Substitutions in an antibody Fv against a DUF3144 domain-containing protein

The target was a DUF3144 domain-containing protein from Gammaproteobacteria: MSDEDGLQLSPQLMQDLRDTLKKHDARCSDDVLAMQYLVAAAGMMLSSYDNAQMNKHDALHDLSGFMHHVYDYMEQEKVKRAAPPPKDAMGVWKPGK

The starting Fv, numbered sequentially along each chain, was: VH: QVQLQESGPGLVKPSETLSLTCTVSGFNISYATWHWVRQAPGKGLEWLGVIYPSGSTNYNTPFTSRLTISVDTSKNQFSLKLSSVTAADTAVYYCARMFLSAFVHWGQGTLVTVSS VL: EIVLTQSPDFQSVTPKEKVTITCRASQSVGTNLHWYQQKPDQSPKLLIKHASTLASGIPSRFSGSGSGTDFTLTINSLEAEDAATYYCQQFSNNQATFGQGTKLEIK

Backbone model:
């Protein structure tokens, strides 16, 4: 995930999250359950966020849209990595963005 | 890389309708709220309105009778129409994406001049 | 409508000095107050979001503080490229408003 979203994401961060979830509930070796925990945690954090002036329904929609965007971005990156090399760069695979 | 680009006529006659389109790339338009902001020469930023994924809109009060914001999801675009323009509507017009109440992406802006 | 009032309207500043710009909201906005930098003939650029969080790619000499109605943008050691107009912004009740702007120039 790139700096264009302002987040500093890394493989180490993702591993630390997985390890924390498995320490809490060993069944989180199942990625589906781990994802449920992450989404539930985000909902709980938004609900608990003490900012009476924020429209939390708008924030919920923004966060949901962002999750969709991240999924779409990652799927596009998989397609670019699998794509054949550009015609003018014979034999050299070039990654997309 | 999310990019927003305004397009439309740079010159509009008084009493006619100003019409602009914002083309969005790198982001599905259905996943966010989209805004128009303008800036008259030498002046500050003025928010015009928002369109939501539902198609609902909300406009700044002085513009409620003249402003229409719309979206075309098949083209990944949203648009502005401002009717009955006067010289006071001469400005640079920006499209922008809001995320968690902040404008995180902006178009480069397009100058629209209202002149006879 | 929430009115945002910035101070000062204009400031001429020597490089390396500390600059402080304020924004006062007519009603509480909590921490939902954001700052933008705009250079001549450019789009606004997000500097600070949610009162104090630095936006991606913004130098650490910029900082923000405040909550409720009183907010401050600080540039701790002014650089020449910081000459610009600065705006605060809020969004509540499905409406955004901007402060009137603060123009910084280099002496």
């Amino acid at each position: 995930m790139s700096d264009e979203d302002g987040l500093q994401l890394s493989p180490q961060l993702m591993q630390d999250l997985r390890d924390t979830l498995k320490k809490h509930d060993a069944r989180c070796s199942d990625d589906v359950l781990a994802m449920q925990y992450l989404v539930a945690a985000a909902g709980m954090m938004l609900s608990s966020y003490d900012n009476a002036q924020m429209n939390k329904h708008d924030a919920l929609h923004d966060l949901s849209g962002f999750m969709h965007h991240v999924y779409d971005y990652m799927e596009q990156e998989k397609v670019k990595r699998a794509a054949p090399p550009p015609k003018d760069a014979m034999g050299v695979w070039k990654p997309g963005k | 890389q999310v990019q927003l680009q305004e397009s439309g006529p740079g010159l509009v006659k008084p009493s006619e309708t100003l019409s602009l389109t914002c083309t969005v790339s790198g982001f599905n338009i259905s996943y966010a709220t989209w805004h128009w902001v303008r800036q008259a020469p030498g002046k500050g930023l003025e928010w015009l309105g928002v369109i939501y994924p539902s198609g609902s809109t909300n406009y700044n009060t002085p513009f409620t009778s003249r402003l229409t914001i719309s979206v075309d999801t098949s083209k990944n675009q949203f648009s502005l129409k401002l009717s009955s323009v006067t010289a006071a509507d001469t400005a640079v017009y920006y499209c922008a994406r809001m995320f968690l109440s902040a404008f995180v992406h902006w178009g480069q802006g397009t100058l629209v001049t209202v002149s006879s | 409508e929430i009115v945002l009032t910035q101070s000062p309207d204009f400031q001429s500043v020597t490089p390396k000095e500390k600059v402080t710009i304020t924004c006062r909201a007519s009603q509480s906005v909590g921490t939902n107050l954001h700052w933008y930098q705009q250079k001549p003939d450019q789009s606004p650029k997000l500097l600070i979001k949610h009162a104090s969080t630095l936006a991606s790619g913004i130098p650490s000499r910029f900082s923000g503080s405040g909550s409720g109605t009183d907010f401050t943008l600080t540039i701790n050691s002014l650089e020449a490229e910081d000459a610009a107009t600065y705006y605060c912004q809020q969004f509540s009740n499905n409406q955004a408003t901007f402060g009137q702007g603060t123009k910084l120039e280099i002496k």

Every structure and binding outcome described here was predicted by computation, and none was measured.

The first design changed light Ser56 to Lys and scored level with the starting Fv, which remained the parent sequence. In CDR-L2, serine had hydrogen-bonded to the backbone of target Asp3, whereas lysine lay against target Gly6, apparently an even trade.

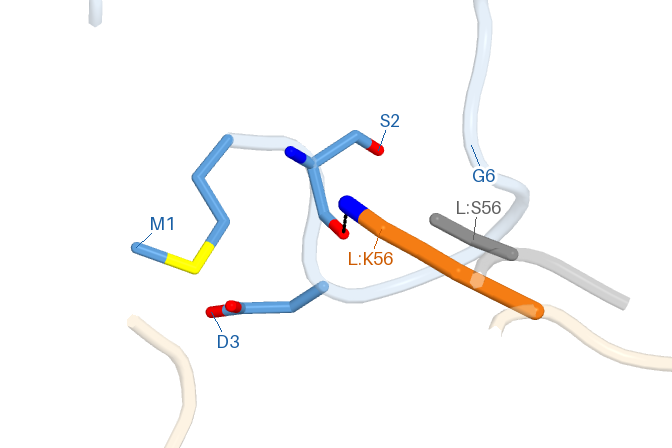
Light Ser56 to Lys, with the old side chain in gray, the new one in orange and target Met1, Ser2, Asp3 and Gly6 in blue. These views use one predicted model apiece and draw its polar contacts as dashes; the text goes by what most predictions agree on, which may be fewer bonds.

Heavy Phe27 to Met with heavy Phe99 to Gln sent computed binding sharply down. Phe27 in CDR-H1 had rested on target His69, and Phe99 in CDR-H3 on target Asp62 and Phe66, all helical residues. The variant could not be placed reliably, which suggested that at least one ring was important for covering this surface.

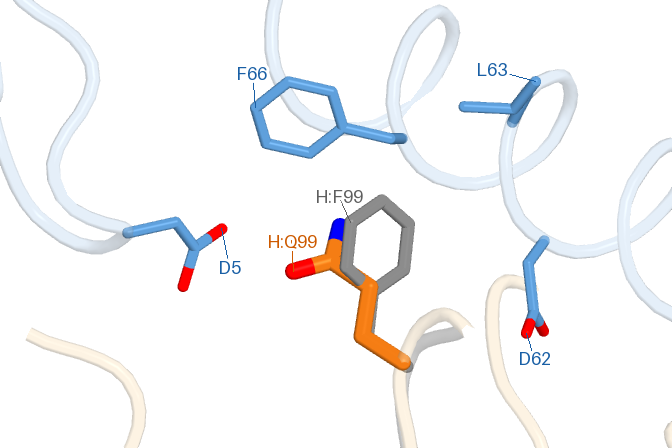
Heavy Phe99 to Gln, with target Asp5, Asp62, Leu63 and Phe66.

A design combining heavy Tyr31 to Pro, Phe99 to Trp and Leu100 to Gln scored far below the parent sequence. Tyr31 had covered target Gly65 and His68, while Leu100 had met target Ala59 and Leu63 and hydrogen-bonded through its backbone to target Asp62. No dependable complex emerged. Proline could have distorted its loop, or polar glutamine could have suited the nonpolar patch poorly.

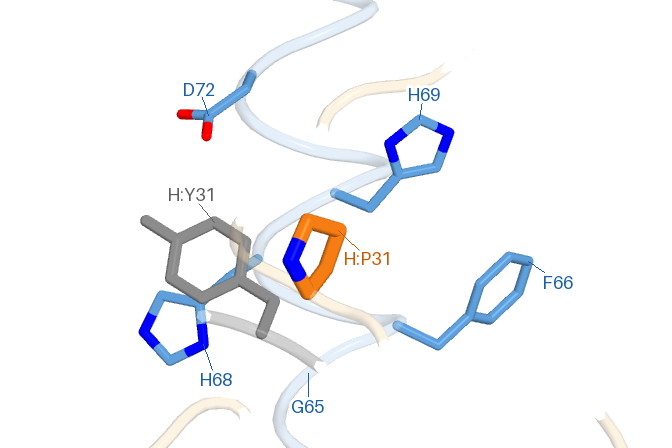
Heavy Tyr31 to Pro, with target Gly65, His68, His69 and Asp72.

Heavy Gly26 to Tyr and light Ser28 to Arg together left computed binding about unchanged. Before and after, heavy position 26 only grazed target His69 and light position 28 only grazed target Gln53, so the larger side chains added no firm contact.

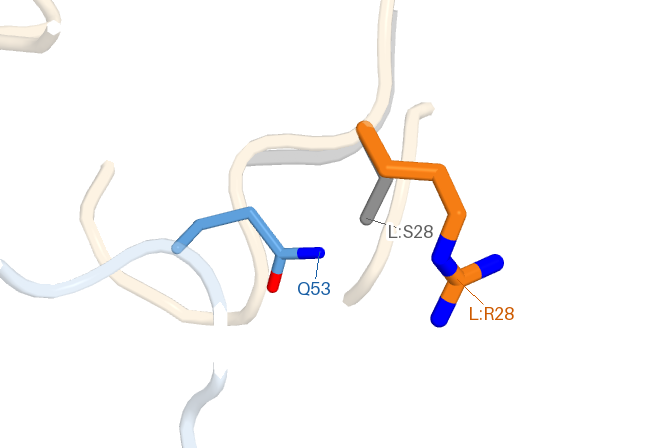
Light Ser28 to Arg, beside target Gln53.

Heavy Leu100 to Phe was predicted to boost binding. Phenylalanine kept the contacts with target Ala59 and Leu63 and the backbone hydrogen bond to target Asp62, and it also packed against target Met54 and Asp62. The broader ring probably filled this largely nonpolar patch more completely. This design became the parent sequence.

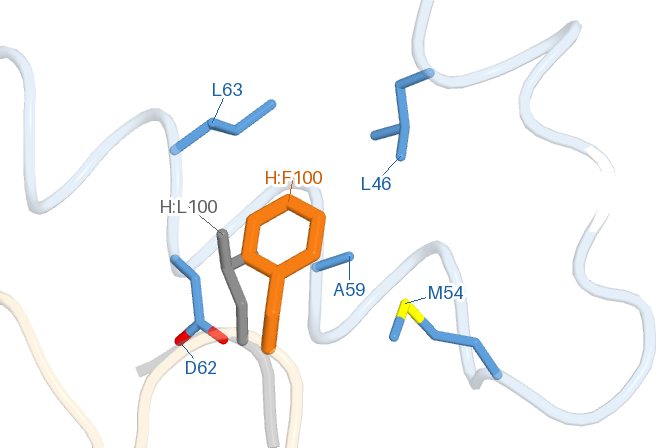
Heavy Leu100 to Phe, among target Leu46, Met54, Ala59, Asp62 and Leu63.

With heavy Phe100 to Arg and Ser101 to Leu, computed binding fell steeply. The variant had no trustworthy placement on the target. Ser101 had only brushed target Met54, so the likelier cause was a charge replacing the ring beside target Ala59 and Leu63, although crowding by Leu101 could not be excluded.

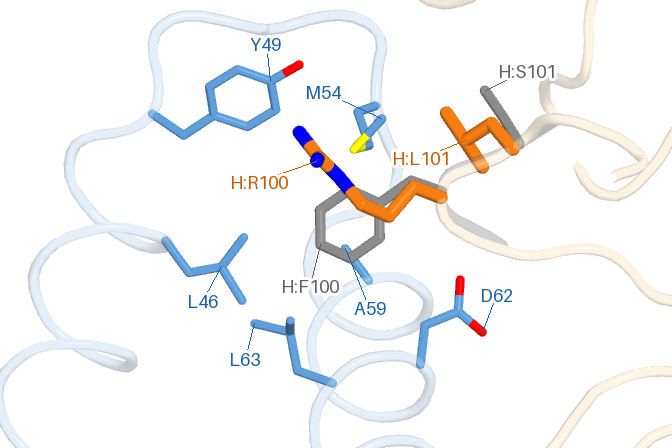
Heavy Phe100 to Arg and Ser101 to Leu, laid onto the earlier design's pose, with target Met54, Ala59, Asp62 and Leu63.

Changing light Ser28 to His made no appreciable difference to predicted binding. Like serine and arginine, histidine hardly reached target Gln53, consistent with a tolerant CDR-L1 position at the rim of the interface.

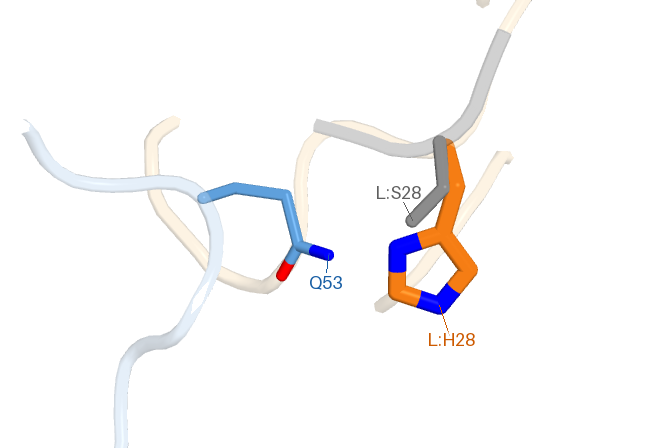
Light Ser28 to His, beside target Gln53.

Heavy Tyr31 to Trp, Phe99 to Tyr and Phe100 to Tyr were together predicted to diminish binding greatly. All remained aromatic, yet no reliable complex was found. The original rings had lain against the helical surface, including target Asp62, Leu63 and Gly65, where extra bulk or a buried hydroxyl may have been costly. No single substitution could be blamed.

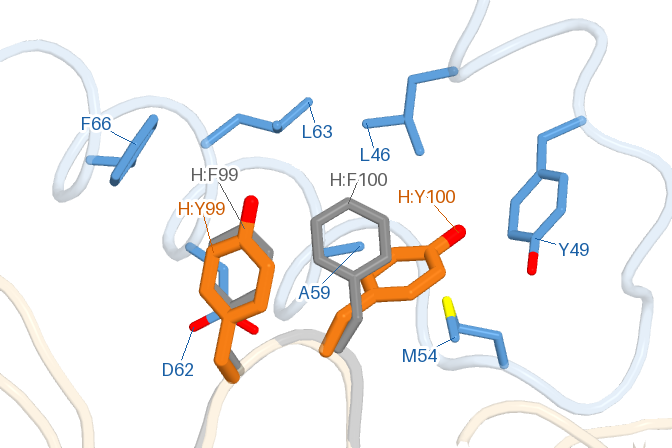
Heavy Phe99 to Tyr and Phe100 to Tyr, laid onto the earlier design's pose, with target Met54, Asp62, Leu63 and Phe66.

Light Ala55 to Arg scored on a par with the parent sequence and was not kept. Alanine had made no consistent target contact, and arginine hydrogen-bonded to the backbone of target Glu4. A bond to this possibly mobile N-terminal loop may have been worth little.

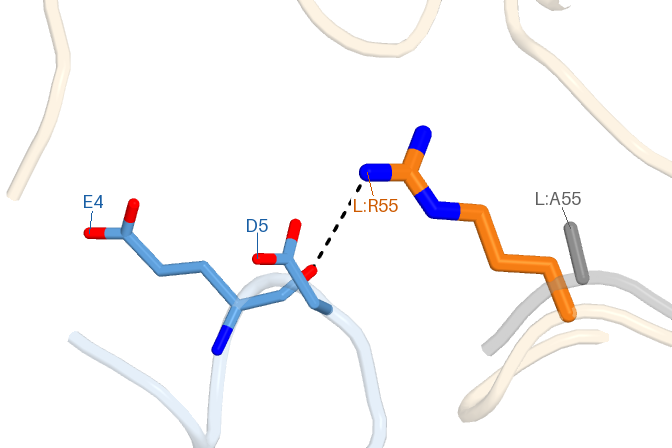
Light Ala55 to Arg, near target Glu4 and Asp5.

Heavy Thr33 to Ser, Phe100 to Leu and Ser101 to Thr held computed binding roughly steady, and the parent sequence stayed. Leucine gave up the ring's contact with target Met54, but Thr101 now leaned on that methionine. Position 33 stayed clear of the target. Elsewhere, heavy Tyr31 gained contacts with target His69 and Asp72, and heavy Val2 a backbone hydrogen bond to target Glu4. These gains may have offset the smaller side chain at 100.

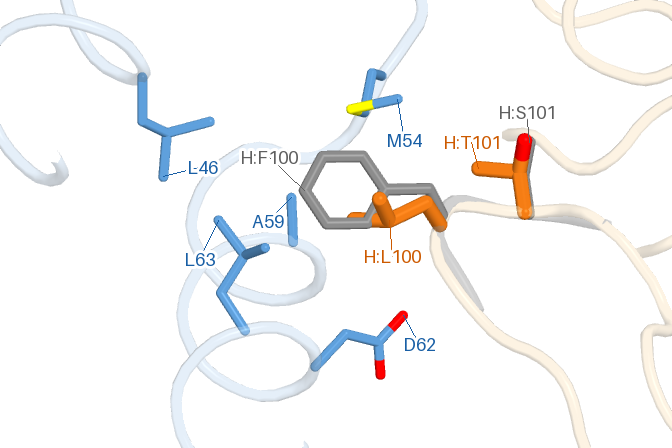
Heavy Phe100 to Leu and Ser101 to Thr, with target Met54, Ala59, Asp62 and Leu63.

Light Gly30 to Lys with light Ser56 to Arg scored below the parent sequence. Gly30 had only skimmed target Gln53, whereas lysine lay along target Asp50 and Asn51 and formed a salt bridge with the aspartate. Arg56 exchanged the hydrogen bond to target Asp3 for packing against that residue and target Gly6. Despite further gains elsewhere, light Asn32 lost its contact with target Met54. That loss may have mattered, but the contacts did not clearly explain the decline.

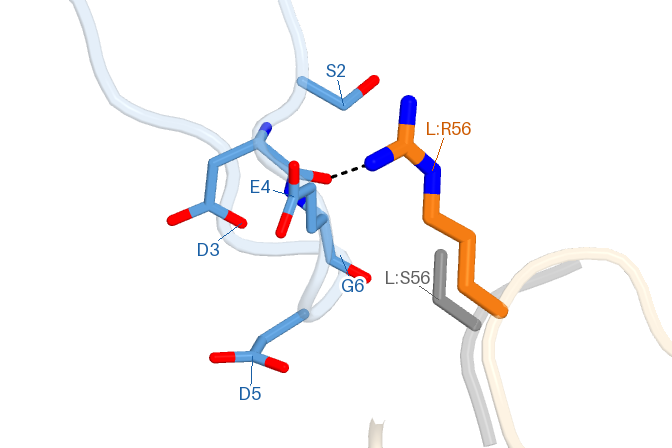
Light Ser56 to Arg, with target Ser2, Asp3, Glu4, Asp5 and Gly6.

When heavy Gly26 to Asn was paired with light Asn32 to Leu, computed binding went down. Heavy position 26 remained marginal to target His69. Leu32 stayed against target Met54 and Asn51 but could not make asparagine's hydrogen bond to the latter. This was the more plausible cost, even though light Thr31 picked up a bond to the same residue.

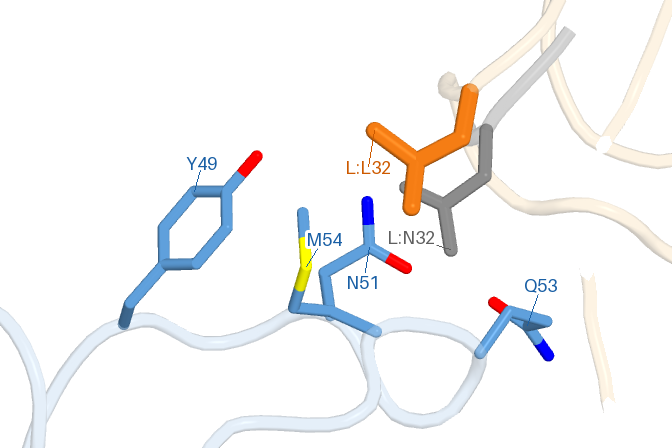
Light Asn32 to Leu, with target Tyr49, Asn51, Gln53 and Met54.

Heavy Phe99 to Ile, on its own, scored far below the parent sequence. The phenyl ring had rested against target Asp62, and with isoleucine the Fv had no well-defined position on the target. Hydrophobicity alone was evidently insufficient, and the flat ring may also have supported the shape of CDR-H3.

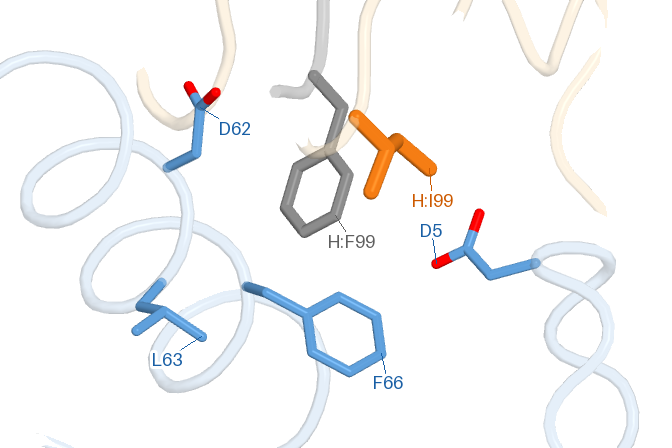
Heavy Phe99 to Ile, with target Asp5, Asp62, Leu63 and Phe66.

Light Asn32 to Glu was predicted to diminish binding. Glutamate retained the hydrogen bond to target Asn51 and the contact with target Met54, and it added a bond to target Tyr49, so the contacts did not account for the result. Partly burying a negative charge against an acidic target was one possible penalty.

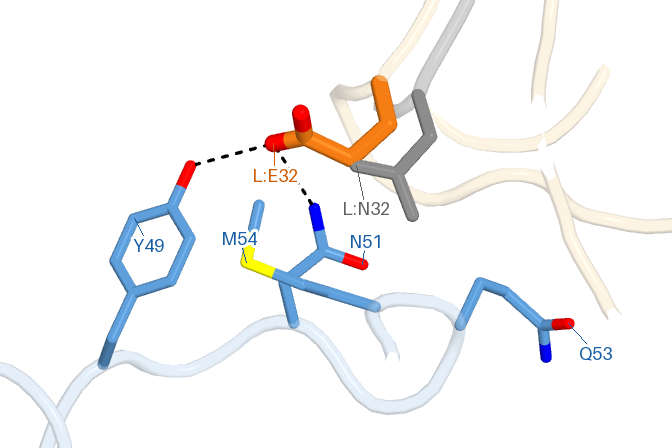
Light Asn32 to Glu, with target Tyr49, Asn51, Gln53 and Met54.

With heavy Tyr52 to Arg and light Gly30 to His, computed binding went up. In CDR-H2, tyrosine had scarcely reached target Asp58, whereas arginine formed a salt bridge with it. His30 settled against target Asn51 and Gln53 and hydrogen-bonded to target Asn51 and the backbone of target Asp50, as suited a polar ring beside a polar loop. Heavy Tyr31 also gained contacts with target His69 and Asp72, and light Asn94 bonded to target Asn55. Both substitutions entered the parent sequence, their separate contributions unknown.

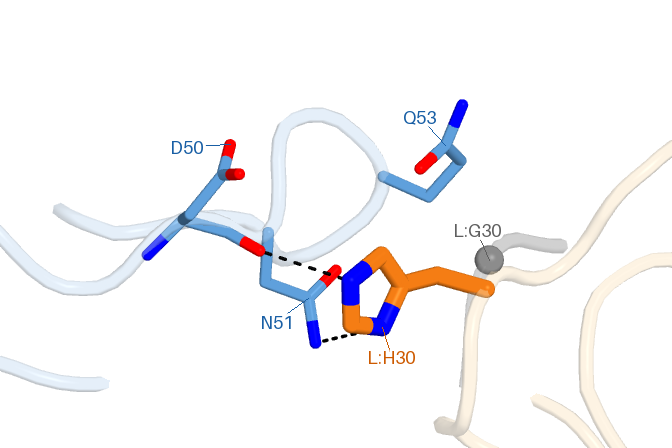
Light Gly30 to His, with target Asp50, Asn51 and Gln53.

A design with heavy Arg52 to Tyr, heavy Pro53 to Ala and light His30 to Gly scored below the new parent sequence. The salt bridge to target Asp58 disappeared, as did histidine's bonds to target Asp50 and Asn51. Neither proline nor alanine at 53 engaged the target, so the result supported the value of Arg52 and His30 as a pair.

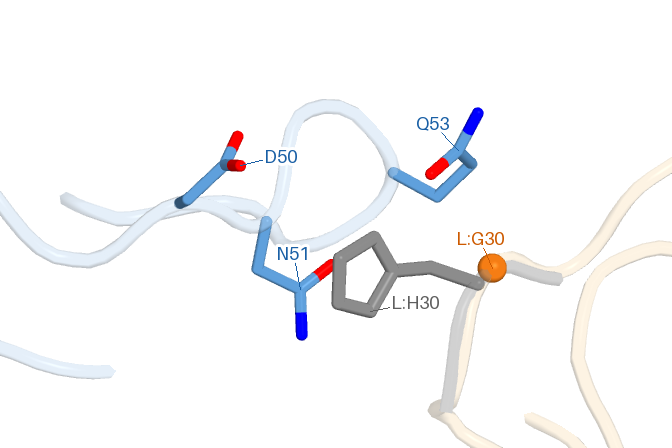
Light His30 to Gly, with target Asp50, Asn51 and Gln53.

Heavy Phe27 to Trp, Pro53 to Gln and Ser101 to Thr together scored above the parent sequence and were carried forward. The larger indole kept the contact with target His69 and extended to target Phe66. Threonine, with its extra methyl group, packed against target Met54, while Gln53 only brushed target His61 and Asp62. The recently gained contacts of heavy Tyr31 and light Asn94 were lost. Added nonpolar packing probably outweighed them, though no substitution was tested alone.

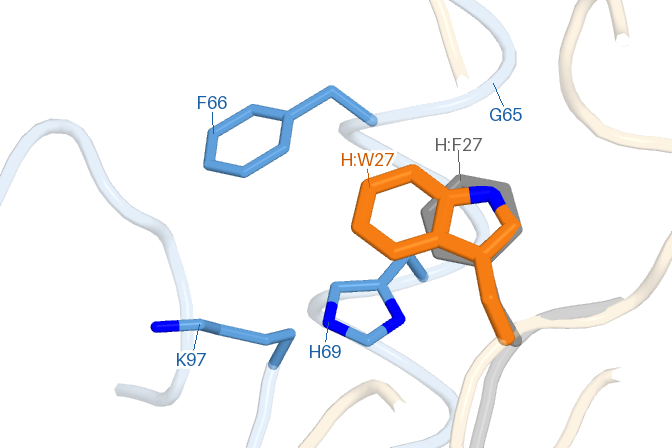
Heavy Phe27 to Trp, with target Gly65, Phe66, His69 and Lys97.

Combining heavy Phe99 to Trp with light Val29 to Gln and light Thr31 to Val brought computed binding down. Tryptophan reached beyond target Asp62 to target Leu63 and Phe66. Light position 29 stayed at the fringe of target Gln53, and light position 31 at that of target Tyr49 and Asn51. The contacts left the decline unexplained, although strain from the larger ring or a disturbed CDR-L1 was possible.

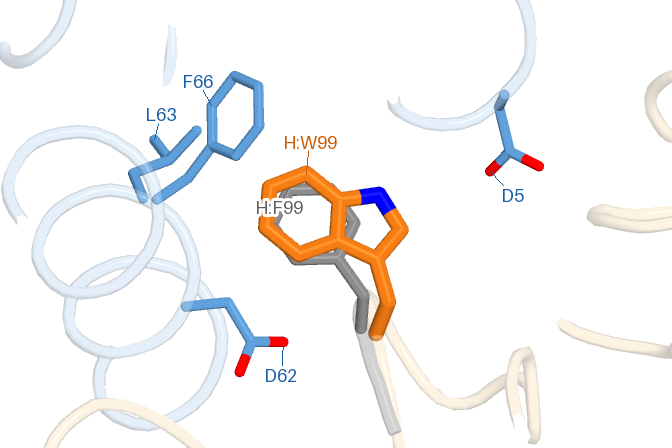
Heavy Phe99 to Trp, with target Asp5, Asp62, Leu63 and Phe66.

The best design carried heavy Trp27, Arg52, Gln53, Phe100 and Thr101 and light His30. It scored far above the starting Fv and had a confidently predicted interface. Its sequence was: VH: QVQLQESGPGLVKPSETLSLTCTVSGWNISYATWHWVRQAPGKGLEWLGVIRQSGSTNYNTPFTSRLTISVDTSKNQFSLKLSSVTAADTAVYYCARMFFTAFVHWGQGTLVTVSS VL: EIVLTQSPDFQSVTPKEKVTITCRASQSVHTNLHWYQQKPDQSPKLLIKHASTLASGIPSRFSGSGSGTDFTLTINSLEAEDAATYYCQQFSNNQATFGQGTKLEIK

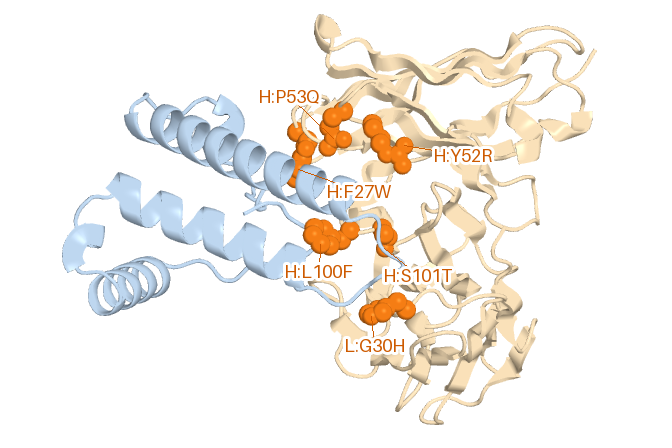
The whole final complex, with the target in pale blue, the binder in pale orange and side chains that differ from the start as orange spheres.

The predictions favored a CDR-H3 core of phenylalanines, with heavy Phe99 against target Asp62 and heavy Phe100 across target Met54, Ala59 and Leu63, its backbone bonded to Asp62. Phe100 was the only gain traced to a single substitution. In combinations, they favored a large aromatic at heavy 27 over target Phe66 and His69, threonine at heavy 101 against target Met54, a positive charge at heavy 52 facing target Asp58, and a hydrogen-bonding ring at light 30 beside target Asp50 and Asn51. Heavy Tyr31 remained over target Gly65 and His68, and a neutral amide was preferred at light 32.

The predictions disfavored every design that replaced heavy Phe99 or light Asn32, and every combination that replaced heavy Tyr31 or put glutamine, arginine or tyrosine at heavy 100. Larger side chains at heavy 26 and light 28, and positive charges facing the target's N-terminal loop, brought no predicted benefit.